# Side-chain requirements for a nanobody directed at a YCII-related domain

A surface that mixes exposed hydrocarbon with charge poses an awkward chemical problem: a binder must cover the nonpolar groups without stripping water from polar ones that it cannot pair. The site considered here, on a YCII-related domain-containing protein from *Mucilaginibacter*, is of this kind. Its helical part sets leucine and isoleucine among acidic residues, while the neighbouring strand presents aliphatic side chains, charges of both signs and backbone groups.

Target sequence: MIHASAYKDPHHVMLFFEEITNAANHQQCLTDRVGYYEELKSNGKVVISGNFWNQDKNFVIVSVSNDDELLHIIENDPAIKQNVLELVKAMPF

Starting nanobody (VHH): QLQLVESGGGLVQAGGSMRLSCAASRNFRLFSVGWHRQAPGKQRELVAKILIGSAKYADSVKGRFTISRDNTKNTVYLQMNSLKVEDTAVYYCAAISVFDDEEYWGQGTQVTVSS

Here is the predicted structure of the unmutated complex.
Amino acid sequence: MIHASAYKDPHHVMLFFEEITNAANHQQCLTDRVGYYEELKSNGKVVISGNFWNQDKNFVIVSVSNDDELLHIIENDPAIKQNVLELVKAMPF
Amino acid sequence: QLQLVESGGGLVQAGGSMRLSCAASRNFRLFSVGWHRQAPGKQRELVAKILIGSAKYADSVKGRFTISRDNTKNTVYLQMNSLKVEDTAVYYCAAISVFDDEEYWGQGTQVTVSS
């Protein structure tokens, strides 16, 4: 079992995203994305977000109790829904 | 462990359609799942893949093939339309977890397109 599908306690998961398309052409999507993660942060579901040294790569650290919650967060990310970013890896820690 | 079983291959006339299915042994929503094909004497190539609503296609099949996923049936489909003789190959289903690079492969299903 590579991911913990039935967590007993919340786990931190680092999500790695990369641009599918030139994100500069999708400013409204990125603005919506900021608001999306700020709302999750206020509810204790996002710990931190940021960019790597490479500007076309970014990450979000989430606090989730199971795979369904994790999937829900990813599926509703505006950049995922609009095919601006793609998830490339998830790392529980 | 994830087990993948392909079905739906066979013989079809050029210009025809065929749908391949790939059934997974358990929930695979956090997997990148795709179809690869290998024609005789050729290297295996990616045909299409899908991860959380994002689908990508090889240029040679764009507009003709559609990948889709039914998470309630743990199944991925490849709808192949306007088939050409050059689409003849063994088609393999493959899945890669977002958590690691572990690859899971089906046994493959033969697709033969006759002129």
């Amino acid at each position: 079992m590579i991911h913990a599908s039935a967590y007993k306690d919340p786990h931190h998961v680092m999500l790695f995203f990369e641009e599918i398309t030139n994100a500069a052409n999708h400013q409204q999507c990125l603005t919506d994305r900021v608001g999306y993660y700020e709302e999750l942060k206020s509810n204790g579901k996002v710990v931190i977000s940021g960019n790597f040294w490479n500007q076309d790569k970014n990450f979000v650290i989430v606090s989730v109790s199971n795979d369904d919650e994790l999937l829900h967060i990813i599926e509703n990310d505006p950049a995922i829904k609009q095919n601006v970013l793609e998830l490339v890896k998830a790392m529980p820690f | 462990q994830l087990q993948l079983v392909e079905s739906g291959g066979g013989l079809v006339q050029a210009g025809g359609s065929m749908r391949l299915s790939c059934a997974a042994s358990r929930n695979f929503r956090l997997f990148s799942v795709g179809w690869h094909r290998q024609a005789p004497g050729k290297q295996r190539e990616l045909v299409a893949k899908i991860l959380i609503g994002s689908a990508k296609y090889a240029d040679s099949v764009k507009g003709r093939f559609t990948i889709s996923r039914d998470n309630t049936k743990n199944t991925v489909y490849l709808q192949m339309n306007s088939l050409k003789v050059e689409d003849t190959a063994v088609y393999y289903c493959a899945a890669i977890s977002v958590f690691d690079d572990e690859e899971y492969w089906g046994q493959g299903t033969q697709v033969t397109v006759s002129s």

All structures and effects on binding are computational estimates, and none has been tested by experiment. Residues are numbered sequentially along each chain, not by an antibody convention. Every mutation is in the binder, and each mutant is compared with its parent, the best design up to that point.

## 1. L51V

L51V, when placed in the starting design, favorably shifts predicted binding. This CDR2 residue only grazes target L87, whether leucine or valine. The new contacts arise nearby: binder K49 forms a salt bridge with target E86, and binder S54 rests against E86 while hydrogen bonding to the backbone of target L85. The shorter side chain may let the loop settle against the strand. L51V is carried forward.

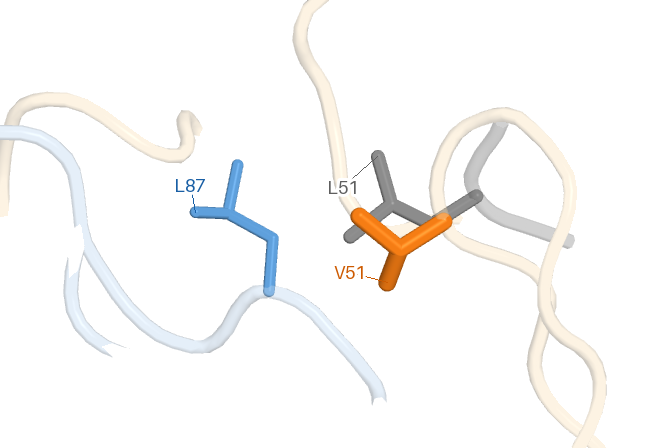
L51V beside target L87, with the old side chain in gray, the new one in orange and the target in blue. Each close-up shows one of several predicted models, with close polar atoms joined by dashes; the description keeps to bonds found in a majority of the models.

## 2. S54T

Against the target, the S54T mutant is predicted to perform on par with the parent. Threonine loses the hydrogen bond to target L85, but keeps contact with E86 and reaches target I20 and N83, which may compensate. Serine is retained.

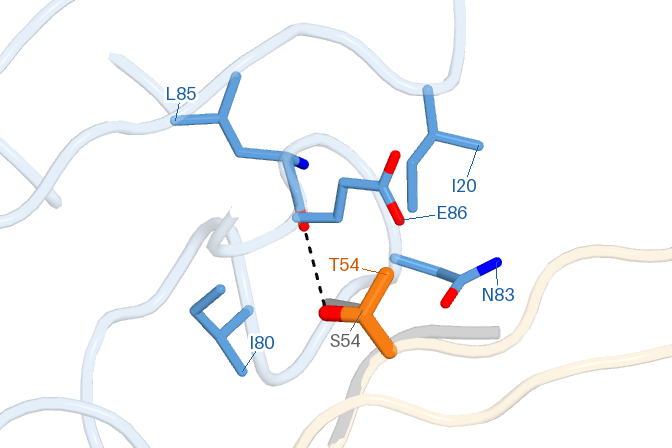
S54T with target I20, N83, L85 and E86.

## 3. I52W/V98Y

If I52W/V98Y were made, binding would probably be severely compromised. In the parent, I52 of CDR2 lies against target L71, I74 and E75, while V98 of CDR3 touches target L87 and pairs its backbone with that of target A90. The mutant cannot be placed reliably. Large aromatic rings may not fit these aliphatic positions, although neither mutation can be blamed individually.

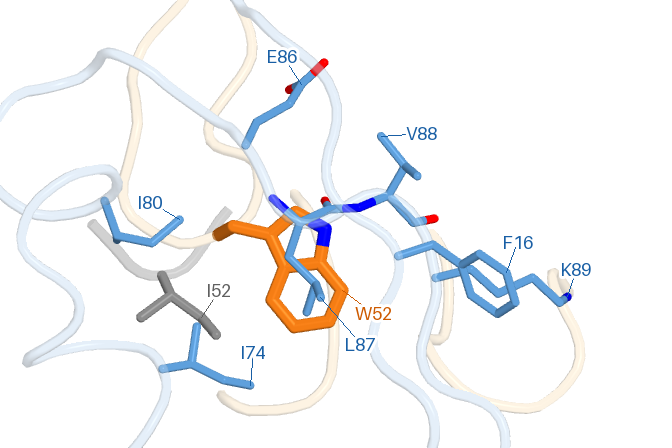
I52W, laid onto the parent's pose, near target I74, I80 and L87.

## 4. S54D

Changing the binder by S54D leads to a large predicted impairment. No dependable complex emerges, so the explanation rests on the parent, where serine sits against target E86 and bonds to the L85 backbone. A carboxylate there would plausibly be repelled by the glutamate.

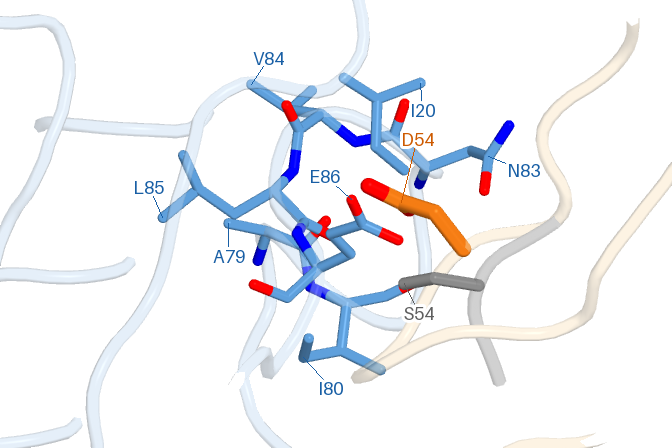
S54D, superimposed on the parent's pose, with target N83, L85 and E86.

## 5. R29N/S54D

Should R29N/S54D be adopted, the target is expected to be held far more weakly. Asparagine removes the CDR1 arginine that pairs with target D68 and leans on target L71, and the binding geometry is again unresolved. Since S54D alone is similarly damaging, little can be inferred about R29N.

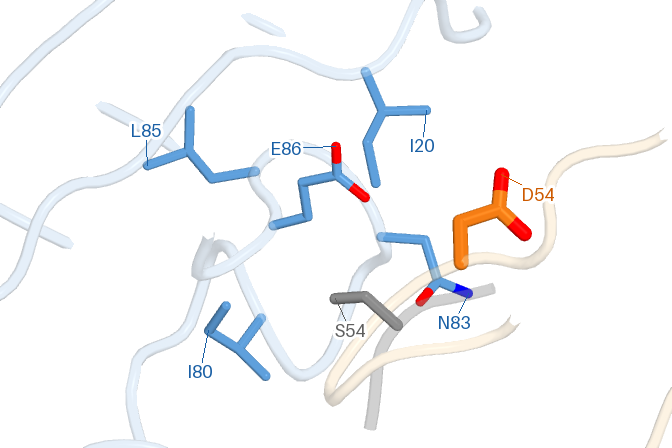
S54D among target I20, I80, N83, L85 and E86.

## 6. R29A/L30F

Introduced into the parent, R29A/L30F shifts computed binding favorably. Alanine gives up the salt bridge to target D68 but still touches target L71. Phenylalanine keeps the leucine's contacts with target D67 and L71 and extends to L70, while binder F99 gains a backbone hydrogen bond to target K89. Fuller coverage of the helical leucines may outweigh the lost ion pair, but the contributions are not separated. Both mutations join L51V in the parent.

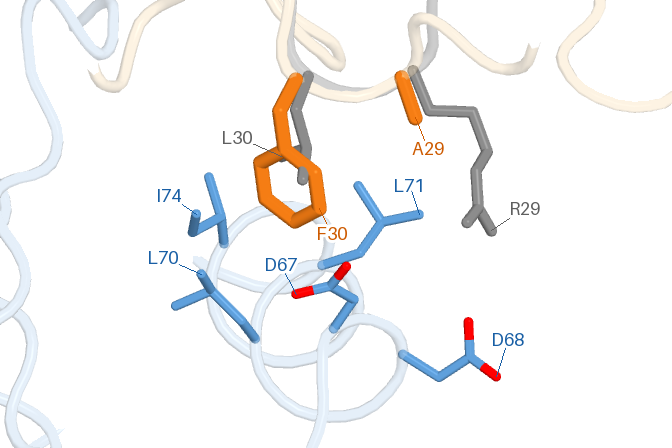
R29A/L30F against target D67, D68, L70 and L71.

## 7. S54A/A55P

The S54A/A55P mutant is predicted to perform far worse than the parent. Alanine 54 leaves target L85 and E86 for N83, whereas proline 55 loses the backbone hydrogen bond that A55 makes to that asparagine. Binder V51, which rests on target L87 in this parent, also disengages. The missing hydroxyl, the constrained proline backbone or both could be rearranging CDR2.

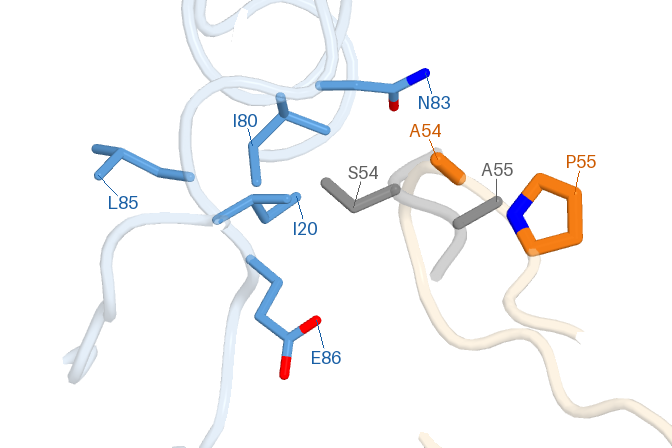
S54A/A55P near target N83, L85 and E86.

## 8. S54Y

Were S54Y made, binding would probably suffer greatly. Tyrosine touches target I20 and E86 but does not bond to the L85 backbone. The losses spread along the loop, as binder V51, A55 and K56 part from target L87, N83 and E86, respectively. The ring appears to lever CDR2 out of position.

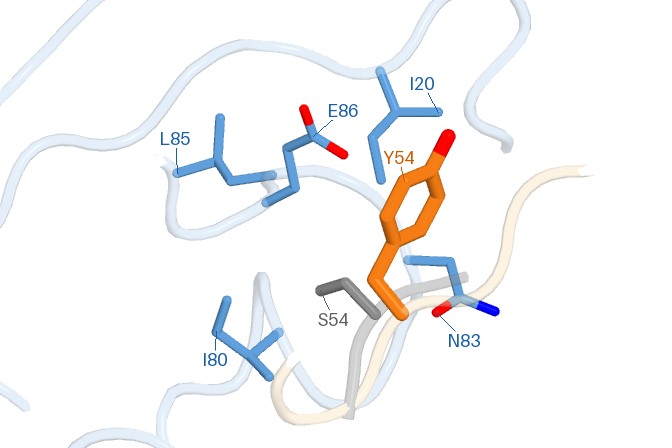
S54Y with target I20, N83, L85 and E86.

## 9. F99W

The binder is changed by F99W, with no net effect on modelled binding. Either ring at this CDR3 position covers target L70, A90 and P92. Tryptophan adds target V13 but forfeits the backbone hydrogen bond to target K89, apparently an even exchange. Phenylalanine stays.

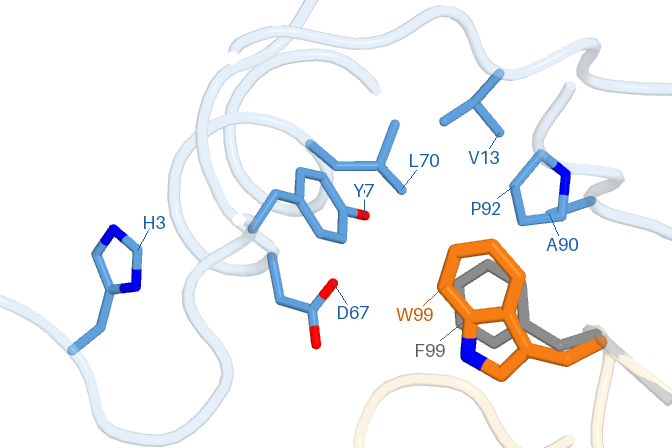
F99W among target V13, L70, A90 and P92.

## 10. S54T

Should S54T be adopted in the parent that now carries R29A/L30F, the target is expected to be held about equally tightly. Threonine again meets target I20, N83 and E86, and this time preserves the hydrogen bond to L85. Its neutrality with and without that bond suggests that compact size matters more than the bond alone. The parent is unchanged.

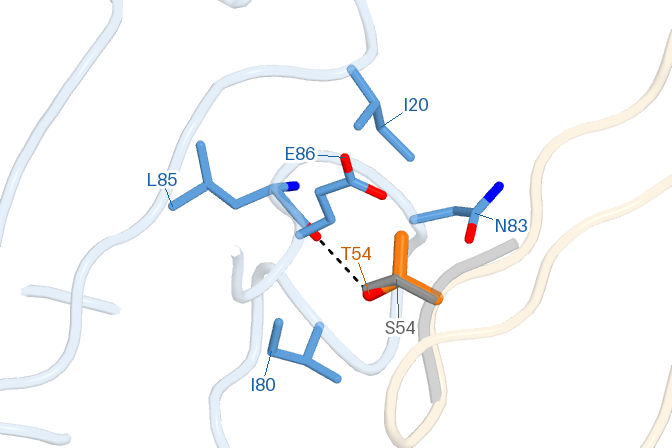
S54T beside target I20, N83, L85 and E86.

## 11. F30S/S54G

F30S/S54G, when placed in the parent, shifts predicted binding very unfavorably. It removes both the ring that covers target D67, L70 and L71 and the serine side chain beside target L85 and E86. No credible arrangement of the complex remains. Lost packing and a more flexible CDR2 are both plausible causes.

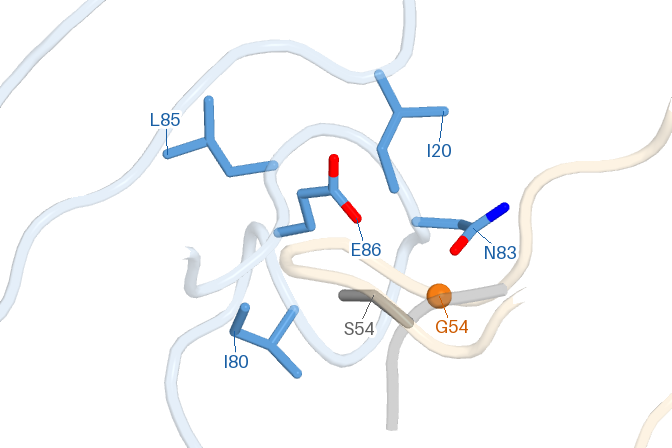
S54G, laid onto the parent's pose, near target N83, L85 and E86.

## 12. G53R

Against the target, the G53R mutant is computed to perform much like the parent. Glycine only skims target I80 and N83, whereas arginine lies along target E75 and hydrogen bonds to its backbone. Binder I52 also gains contact with target L87. These additions do not explain the unchanged outcome, although immobilizing a long, charged side chain may offset them. Glycine is kept.

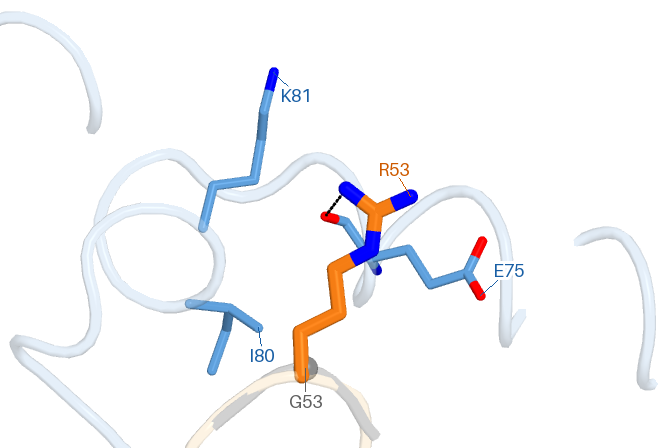
G53R with target E75, I80 and K81.

## 13. F30R/D100K

If F30R/D100K were made, binding would probably be greatly weakened. The mutant has no well-defined placement on the target. Arginine would bring charge to target L70 and L71, albeit near acidic D67, and lysine would replace a CDR3 aspartate that brushes target K89. Poorer nonpolar packing or repulsion between lysines could be responsible.

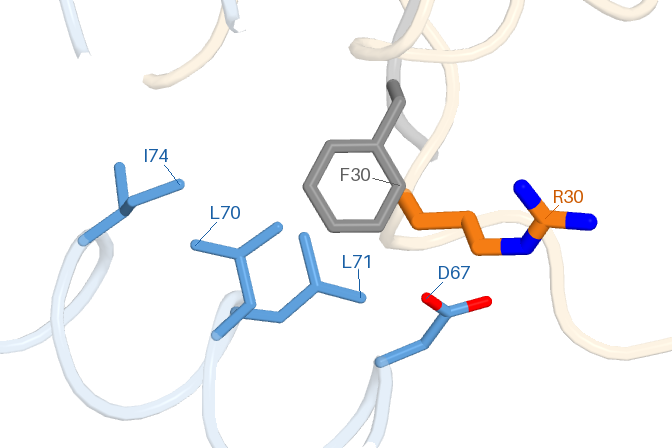
F30R facing target D67, L70, L71 and I74.

## 14. S54K

Changing the binder by S54K brings severe predicted impairment. Although its charge complements target E86, lysine instead contacts target I80 and K81 and hydrogen bonds to their backbone. Binder V51 loses target L87, and binder A55 its bond to target N83. The side chain seems too long for the space that serine occupies.

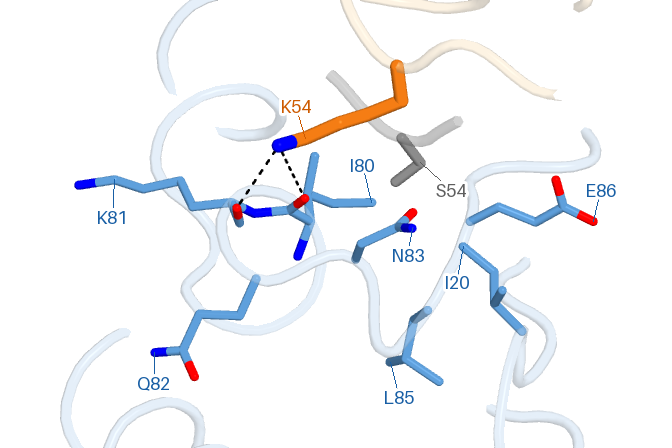
S54K with target I80, K81, L85 and E86.

## 15. V98Q/D101Q

Should V98Q/D101Q be adopted, the target is predicted to be held more weakly. Glutamine 98 keeps the valine's contacts and adds hydrogen bonds to the backbone of target L87 and V88. However, target K89 loses both its salt bridge with binder D101 and its hydrogen bond with binder F99, and glutamine 101 makes only glancing contact. These losses may outweigh the gains, though neither mutation is examined alone.

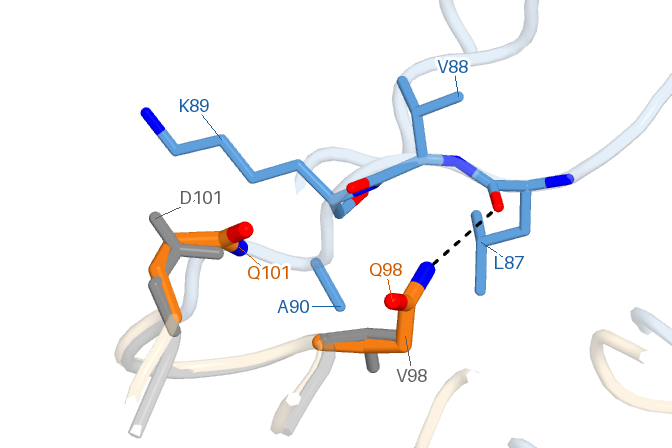
V98Q/D101Q along target L87, V88, K89 and A90.

## 16. S54W

Placed in the parent, S54W causes a large unfavorable shift in computed binding. Tryptophan touches target I20, N83 and E86, but the hydrogen bond to L85 disappears. As with tyrosine, binder V51, A55 and K56 lose their partners, again suggesting that bulk here displaces the loop.

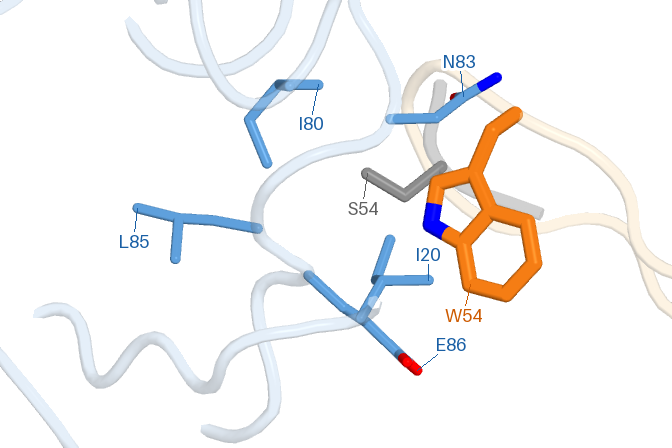
S54W among target I20, N83, L85 and E86.

## The resulting interface

The best design is R29A/L30F/L51V, which is predicted to bind far better than the starting nanobody and has a confidently modelled interface.

Final sequence: QLQLVESGGGLVQAGGSMRLSCAASRNFAFFSVGWHRQAPGKQRELVAKIVIGSAKYADSVKGRFTISRDNTKNTVYLQMNSLKVEDTAVYYCAAISVFDDEEYWGQGTQVTVSS

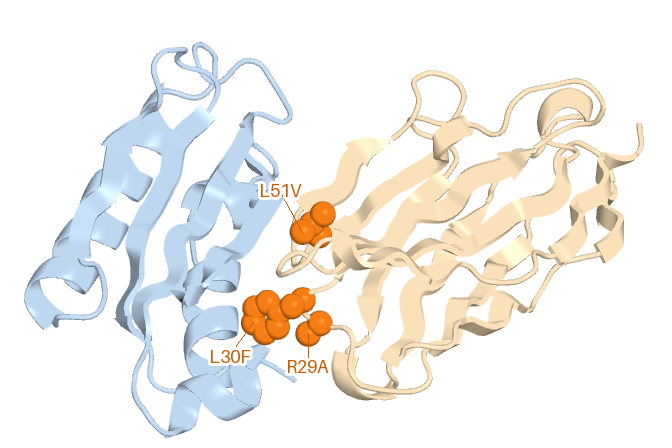
The final complex, with the target in pale blue, the binder in pale orange and the R29A/L30F/L51V side chains as orange spheres.

Over the target's helical surface, the predictions favor nonpolar coverage: binder F30 on L70 and L71, binder I52 on L71, I74 and E75, and an aromatic ring at binder position 99 spanning L70, A90 and P92. Alongside F30, alanine suffices at position 29.

Along the strand and its adjoining loop, they favor compact side chains, backbone hydrogen bonds and paired charges. Binder V51 and V98 meet target L87, while binder S54, A55 and V98 bond to target L85, N83 and A90, respectively. Binder K49 and K56 complement target E86, and binder D101 complements target K89.

Binder position 54 is best kept as serine or threonine, avoiding acidic, long or aromatic residues. Paired mutations argue more tentatively against polar residues at 30, aromatics at 52 and 98, proline at 55 and loss of the charge at 101. Throughout, the predictions favor preserving the seating of CDR2 over adding contacts through larger side chains.